The starting design was a 122-residue nanobody directed at a PemK/MazF family toxin from a type II toxin-antitoxin system of Negativicoccus succinicivorans. It sat against a helical stretch near the toxin's C-terminus, using its three CDR loops and part of its framework. All structures and outcomes here came from computational prediction, and none was checked by experiment.

Target sequence: MEIGEWEVWWAFVKFEDSSQIKRRPVLILGTGEIAIIAPLTSHEPRKGYVGEYELRSWQKVGLSKPSVIRLSKKGKINSKYLDCKIGVLPGGDIERIKIVMEFHQL

Starting nanobody, numbered sequentially along the chain: QVQLQESGGGLVQAGGSLRLSCAASGNTFSLNTMGWYRQAPGKERELVAGINPNGVAVYADSVKGRFTISRDNAKNTVYLQMNSLKPEDTAVYYCAVLRRVAPGSSRLIMYWGQGTQVTVSS

Structure prediction before any mutation:
Amino acid sequence: MEIGEWEVWWAFVKFEDSSQIKRRPVLILGTGEIAIIAPLTSHEPRKGYVGEYELRSWQKVGLSKPSVIRLSKKGKINSKYLDCKIGVLPGGDIERIKIVMEFHQL
Amino acid sequence: QVQLQESGGGLVQAGGSLRLSCAASGNTFSLNTMGWYRQAPGKERELVAGINPNGVAVYADSVKGRFTISRDNAKNTVYLQMNSLKPEDTAVYYCAVLRRVAPGSSRLIMYWGQGTQVTVSS
């Protein structure tokens, strides 16, 4: 299974305040047997939190709803829990996300 | 070492405009992202805007549509055009610059300016 940085995938992810594993979109920030990911949500950006990146290109990526990438919630998962590829972020989003992560030390 | 010099702050009426400048000098090879932070009295310093070497910019939600960041790579200078200023924009504005540790390195060091006061009266 080939995964690339800056790809958006369906993944089976455990919710932090639940014992249930849910299928949700994630952004790939690091590849390997253990992937580094950030979750996506269709909820609005959380006020007062850094790293809430509004992905206005959600249709171009292949998502069905306007989405927010929660960069502050990046974490590790075993890459075997990655299900299927949704798409790839446009270059402009990649550059902006890098700026946000650099300045917020994420 | 990188030295940063801010200029362009001052007192302005609400609805007015100011343009901040920040020139980097010293060891300025491999400069990367440049930007502006601000700190109002009693608050934590917050990112206002950032711009990478290719001219791609990000903004805090509170300033989108009113502020424009730009840079002149030949002069190692970053600018912040602030329009439609509000009393809530009153703060010390700090220039921030990221430099690569060495050519080709992915590691960055952040340098800070001394700050310039912006005061917006109603």
């Amino acid at each position: 299974m080939e995964i690339g940085e800056w790809e958006v995938w369906w993944a089976f992810v455990k919710f932090e305040d639940s014992s249930q594993i849910k299928r949700r979109p994630v952004l790939i920030l690091g590849t390997g047997e253990i992937a580094i990911i950030a979750p996506l949500t269709s909820h609005e950006p959380r006020k007062g939190y850094v790293g809430e990146y509004e992905l206005r290109s959600w249709q171009k990526v292949g998502l069905s709803k306007p989405s927010v990438i929660r960069l502050s919630k990046k974490g590790k998962i075993n890459s075997k829990y990655l299900d299927c590829k949704i798409g790839v972020l446009p270059g402009g989003d990649i550059e902006r996300i890098k700026i946000v992560m650099e300045f917020h030390q994420l | 070492q990188v030295q940063l010099q801010e200029s362009g702050g001052g007192l302005v009426q609400a609805g007015g405009s100011l343009r901040l400048s920040c020139a980097a000098s010293g060891n300025t090879f491999s400069l990367n992202t440049m930007g502006w932070y601000r700190q109002a009295p009693g608050k934590e310093r917050e990112l206002v805007a950032g711009i990478n070497p290719n001219g791609v910019a990000v903004y805090a939600d509170s300033v989108k549509g009113r502020f424009t960041i730009s840079r002149d790579n030949a002069k190692n200078t970053v600018y912040l055009q602030m329009n439609s200023l509000k009393p809530e924009d009153t703060a010390v504005y700090y220039c921030a610059v990221l430099r690569r540790v060495a050519p080709g390195s992915s590691r960055l060091i952040m340098y800070w300016g001394q700050g310039t006061q912006v005061t917006v009266s109603s």

The target's Phe103 lay among the nanobody's Thr33, Tyr37, Leu47 and Met110, with Tyr37 also hydrogen bonding to its backbone. Thr33 hydrogen bonded to the target's Glu102, which the CDR3 residues Leu98 and Leu108 rested against. In CDR2, Asn52 hydrogen bonded to the target's Glu95 and touched its Ile99, Val56 leaned on Glu95, and Val58 covered the target's Arg96 and Ile99. This design was the first template, meaning the best design so far, on which each variant was built and against which it was compared.

The first variant changed Asn52 to Ile and Val58 to Lys, and came out far behind in the prediction. It had no reliable placement on the target. Isoleucine could not keep the hydrogen bond to the target's Glu95, and lysine would have brought a positive charge beside its Arg96, so either mutation could have been responsible.

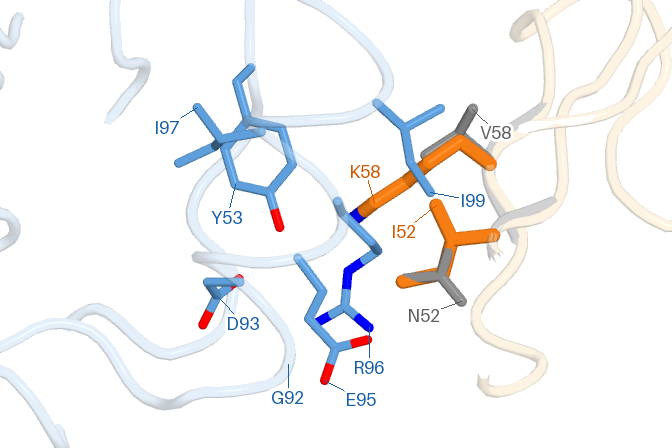
Asn52 to Ile and Val58 to Lys overlaid on the earlier pose near target Glu95, Arg96 and Ile99, with old side chains gray, new ones orange and target residues blue. Here and below, any dashes link polar atoms that lie close in one sampled model; the text counts only contacts that most of the models share.

Mutating Thr33 to Asn and Gly35 to Asp in CDR1 also put the variant far behind, with its position uncertain. Gly35 had only grazed the target's Phe103. Aspartate there may have crowded a charge against the nonpolar ring, while asparagine may not have reproduced threonine's bond to the target's Glu102.

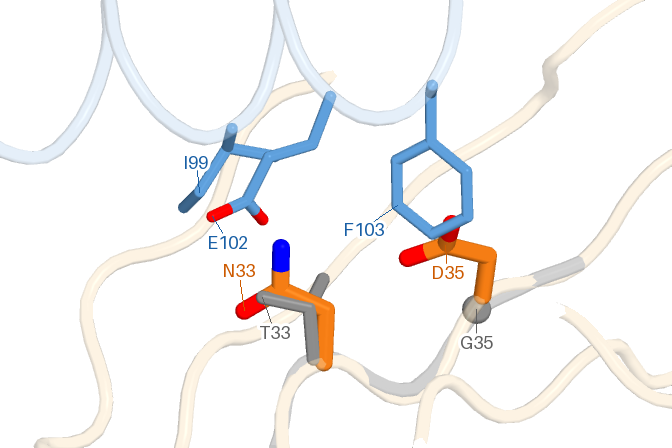
Thr33 to Asn and Gly35 to Asp overlaid on the earlier pose, with target Ile99, Glu102 and Phe103.

With Thr33 to Tyr and Val56 to Phe, the design came out ahead. Tyr33 gave up the hydrogen bond but spread across the target's Ile99, Glu102 and Phe103. Phe56 kept the contact with the target's Glu95 and reached its Gly92, where the absence of a side chain leaves room for a ring. Broader coverage of the helix probably helped, though the two contributions could not be separated. Both mutations entered the template.

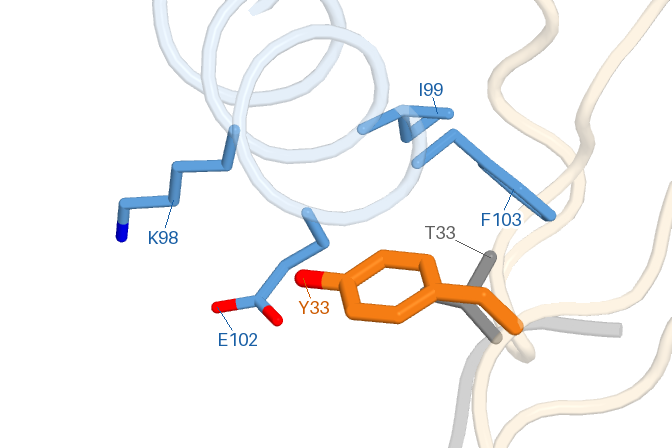
Thr33 to Tyr beside target Ile99, Glu102 and Phe103.

Tyr33 to Arg together with Gly35 to Lys fell far behind in the prediction, and no dependable complex formed. Arginine could in principle pair with the target's Glu102, but the variant removed the aromatic cover and placed positive charges near its nonpolar Ile99 and Phe103, a likely mismatch.

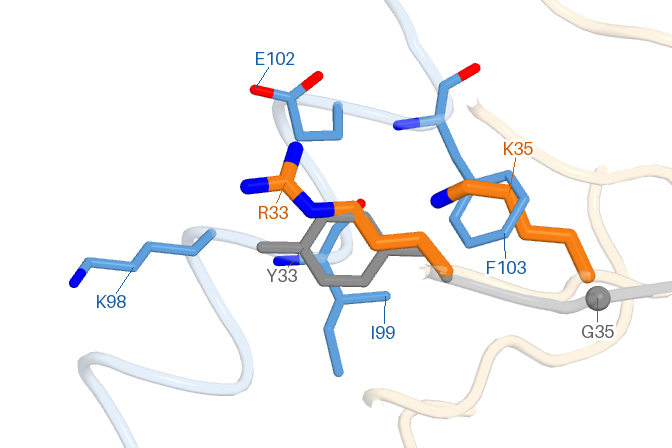
Tyr33 to Arg and Gly35 to Lys overlaid on the earlier pose, with target Ile99, Glu102 and Phe103.

A variant carrying Phe29 to Leu and Met110 to Gln came out ahead and became the template. Position 29 in CDR1 had no consistent target contact with either side chain. Met110 had pressed against the target's Phe103, whereas Gln110 only brushed that ring and the target's Gln105. A polar amide may suit this edge of the site, but the contacts did not clearly explain the gain.

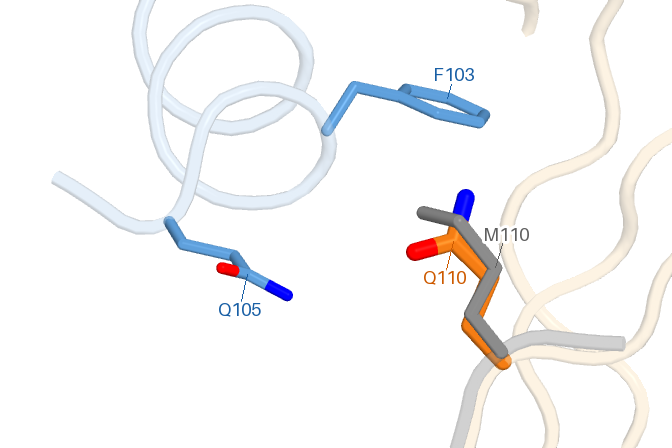
Met110 to Gln beside target Phe103 and Gln105.

Changing Tyr33 to Phe and Leu98 to Ser left the design far behind, without a trustworthy pose. In the template, Leu98 lay against the target's Glu102 and Phe103, a surface that small, polar serine would cover poorly. Phenylalanine kept the ring at position 33 and lost only the hydroxyl, so serine seemed the likelier cause, although neither was tested alone.

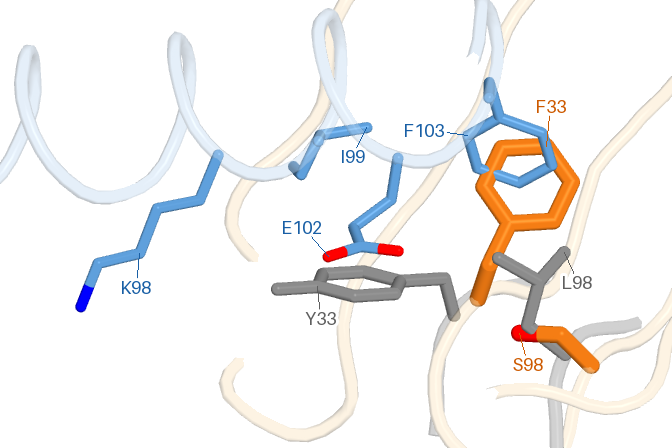
Tyr33 to Phe and Leu98 to Ser overlaid on the earlier pose, with target Ile99, Glu102 and Phe103.

Gly35 to Met, made alone, came out far behind. Methionine made fuller contact with the target's Phe103 than glycine had, but the nanobody adopted a different pose. Since even a nonpolar side chain did this, the original arrangement probably depended on the space that glycine left for the ring.

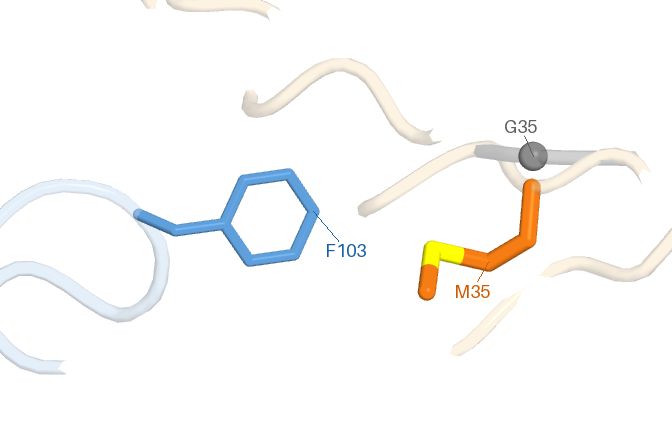
Gly35 to Met beside target Phe103, with the old binder overlaid on the new pose.

The prediction placed Gly50 to Pro far behind the template and gave it no convincing position. This CDR2 glycine had lightly touched the target's Ile99 and Phe103. Proline adds bulk and removes a backbone hydrogen bond donor, so it may have crowded those residues or distorted the nanobody's strand.

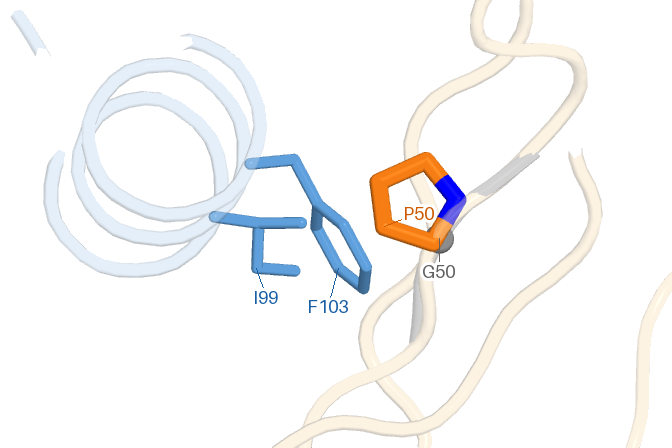
Gly50 to Pro overlaid on the earlier pose, with target Ile99 and Phe103.

Mutating the nanobody's Ala96 to Pro, at the base of CDR3, likewise came out far behind. Alanine's faint contact with the target's Phe103 disappeared, the pose shifted, and Leu108 came away from the target's Glu102. That more distant loss suggested that proline had altered how the loop was presented.

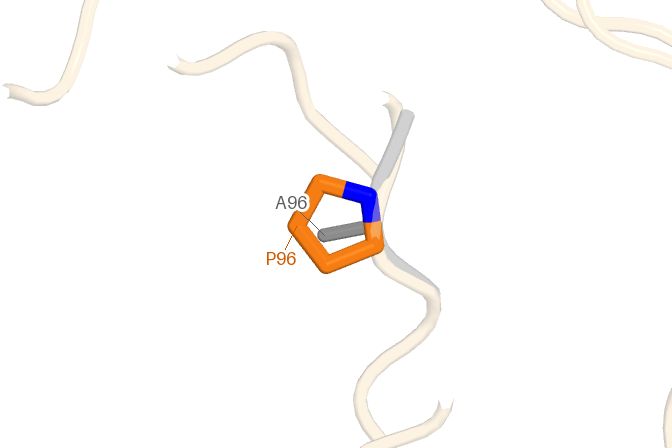
Ala96 to Pro, with the old binder overlaid on the new pose and no target residue close enough to draw.

Ile51 to Gln with Phe56 to Met, both in CDR2, came out behind. Position 51 stayed marginal, with glutamine skimming the target's Phe103 as well as its Ile99. Phe56 had covered the target's Gly92, Glu95 and Arg96, while methionine left Gly92 and reached Ile99 instead. Gln110 gained a hydrogen bond to the target's Gln105, but Asn52 lost its bond to Glu95, and the weaker hold at that end of the helix may have mattered more.

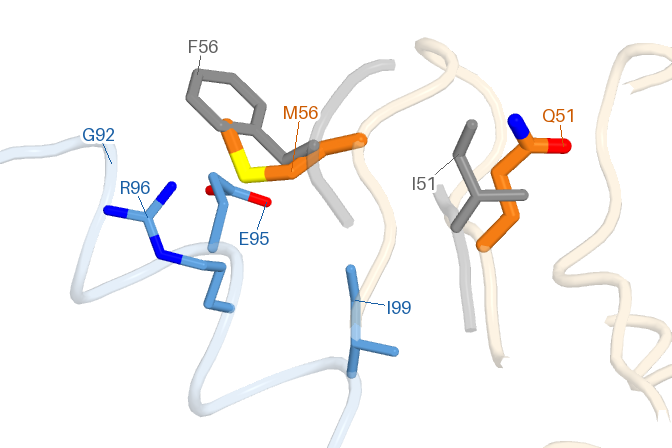
Ile51 to Gln and Phe56 to Met, with target Gly92, Glu95, Arg96 and Ile99.

When Ala57 to Pro was combined with Leu108 to Phe, the variant landed far behind and could not be placed reliably. Ala57 had sat just within reach of the target's Arg96 and Ile99, where proline might have disturbed the CDR2 backbone. The larger ring at position 108 might also have fitted poorly against the target's Glu102.

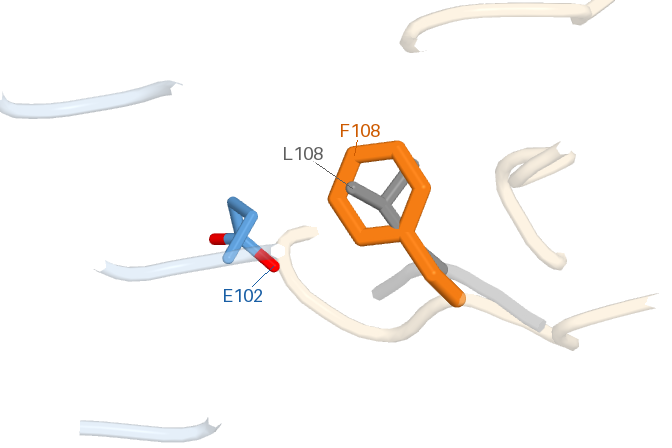
Leu108 to Phe overlaid on the earlier pose, with target Glu102.

The nanobody's Pro53 to Thr came out ahead in the prediction and was kept in the template. Neither residue touched the target consistently, so the contacts offered no explanation. Releasing proline's backbone constraint may have helped CDR2 position the neighboring Asn52 and Phe56.

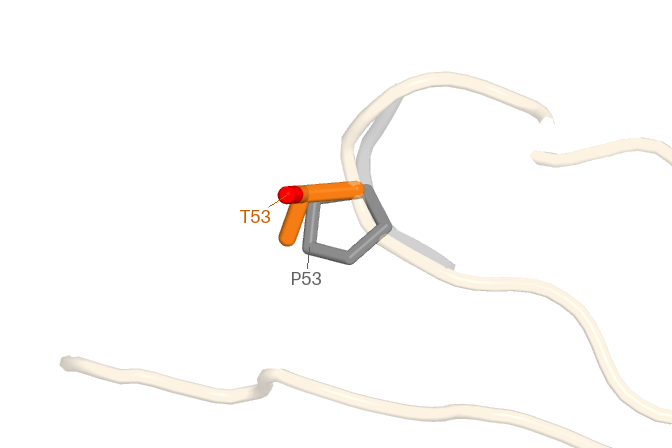
Pro53 to Thr, with no target residue close enough to draw.

Pairing Val58 to Asn with Leu108 to Pro sent the design far behind, with no settled pose. Val58 had fitted against the target's Arg96, Ile99 and Val100, a largely nonpolar patch that would presumably suit an amide less well. Proline could also have bent CDR3 and removed leucine's contact with the target's Glu102.

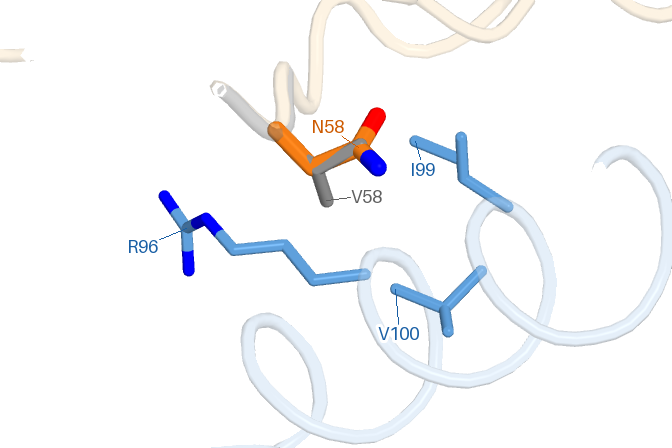
Val58 to Asn overlaid on the earlier pose, with target Arg96, Ile99 and Val100.

Val58 to Tyr with Leu108 to Phe also came out far behind. Tyrosine retained valine's partners and added the target's Tyr53, and Phe108 still lay against the target's Glu102. However, the nanobody's Phe56 lost its contact with the target's Arg96. The extra bulk may have prevented close seating, although the loss could not be assigned to either ring.

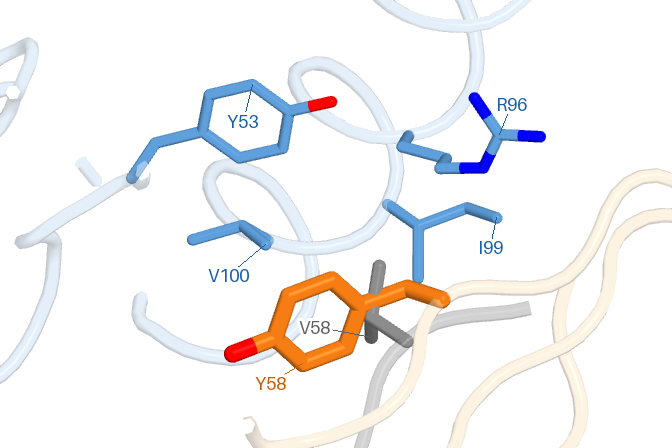
Val58 to Tyr among target Tyr53, Arg96, Ile99 and Val100.

Phe56 to Val and Gln110 to Met, both returns to starting residues, came out far behind in the prediction. The pose shifted, leaving Val56 with no regular contact and Met110 grazing the target's Gly48 and Val50, away from its Phe103. The nanobody's Leu98 also lost contact with the target's Glu102. This supported keeping Phe56 and Gln110 as a pair, without showing which mattered more.

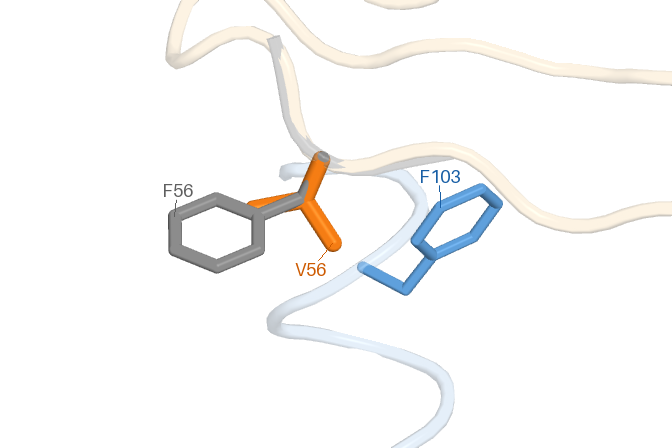
Phe56 to Val, with target Phe103 and the old binder overlaid on the new pose.

Introducing Gly35 to Asp and Gln110 to Lys put the variant far behind and left its placement unresolved. Both positions had bordered the target's Phe103, and both now carried a charge. The result fitted the idea that position 35 lacked room, though lysine may have contributed.

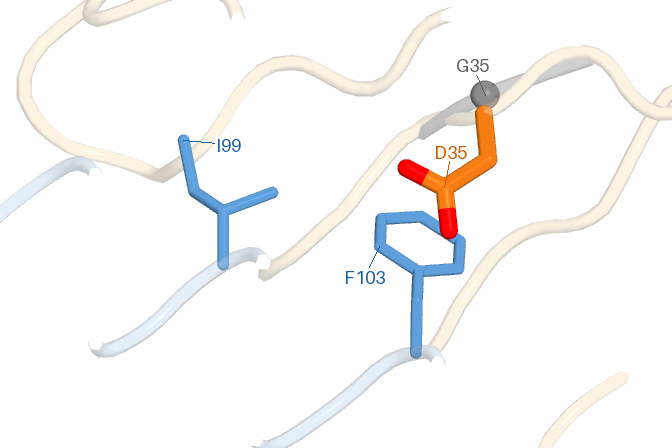
Gly35 to Asp overlaid on the earlier pose, with target Ile99 and Phe103.

Tyr33 to Met plus Val58 to Ala ended up far behind, with no credible docking. Both replacements were nonpolar, but methionine lacked the flat ring that had spanned the target's Ile99, Glu102 and Phe103, and alanine had less reach toward its Arg96 and Val100. Shape therefore seemed to matter as well as hydrophobicity.

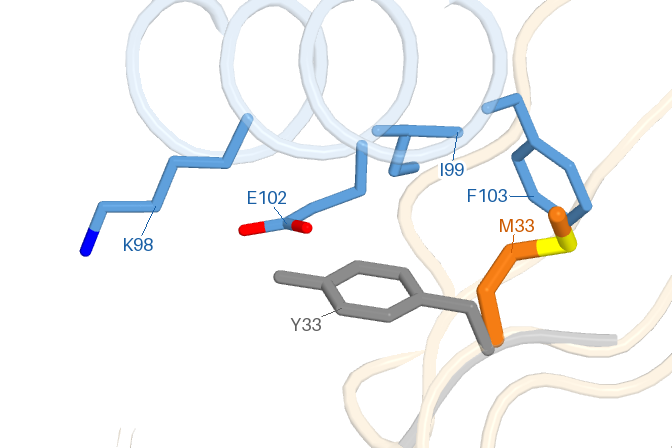
Tyr33 to Met overlaid on the earlier pose, with target Ile99, Glu102 and Phe103.

The combination of Asn52 to Lys and Phe56 to Ser came out far behind, and the prediction found no firm position for it. Lysine might have paired with the target's Glu95, but was perhaps too long for asparagine's place beside Ile99. Serine also offered little to replace the ring over the target's Gly92, Glu95 and Arg96.

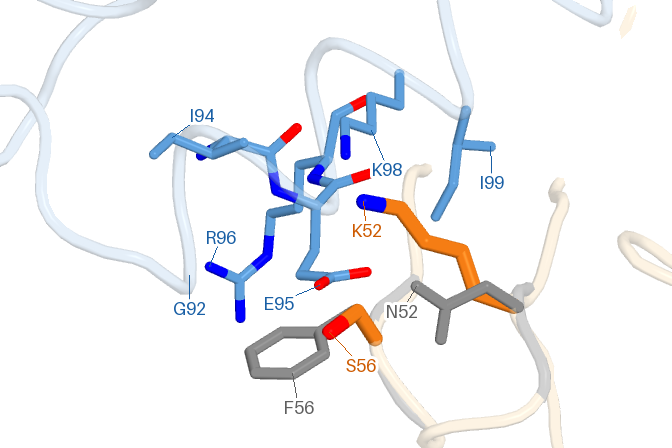
Asn52 to Lys and Phe56 to Ser overlaid on the earlier pose, with target Gly92, Glu95, Arg96 and Ile99.

The best design carried Phe29 to Leu, Thr33 to Tyr, Pro53 to Thr, Val56 to Phe and Met110 to Gln. It came out far ahead of the start, with a confidently predicted interface that included a hydrogen bond from the backbone of Ala57 to the target's Arg96.

Final sequence: QVQLQESGGGLVQAGGSLRLSCAASGNTLSLNYMGWYRQAPGKERELVAGINTNGFAVYADSVKGRFTISRDNAKNTVYLQMNSLKPEDTAVYYCAVLRRVAPGSSRLIQYWGQGTQVTVSS

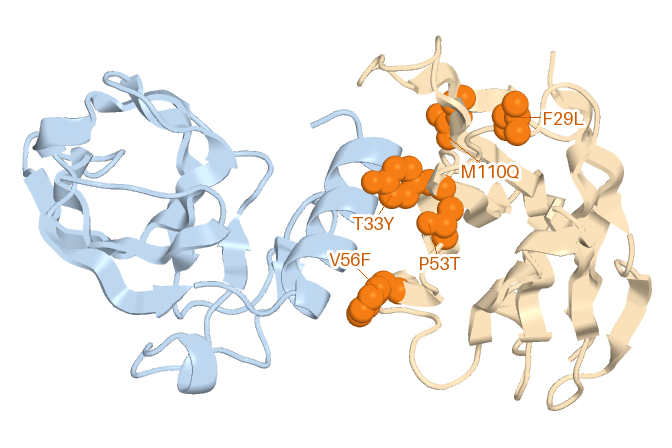
The whole final complex, with the target pale blue, the nanobody pale orange and side chains that differ from the start as orange spheres.

Overall, the predictions favored close, uncharged coverage of the target's helical surface from Gly92 to His104. Around the target's Ile99, Glu102 and Phe103, they favored the nanobody's aromatic Tyr33 and aliphatic Leu98 and Leu108, with the unchanged framework residues Tyr37 and Leu47 flanking Phe103 and polar Gln110 at the edge. Toward the target's Gly92, Glu95 and Arg96, they favored a ring at nanobody position 56, the hydrogen bond from Asn52 and a compact valine at 58. Several of these preferences rested on paired mutations and were correspondingly less certain. The clearest things to avoid were filling the space at the nanobody's Gly35 and placing proline at its positions 50 or 96, and every variant that added a charge at the interface also came out far behind in the prediction.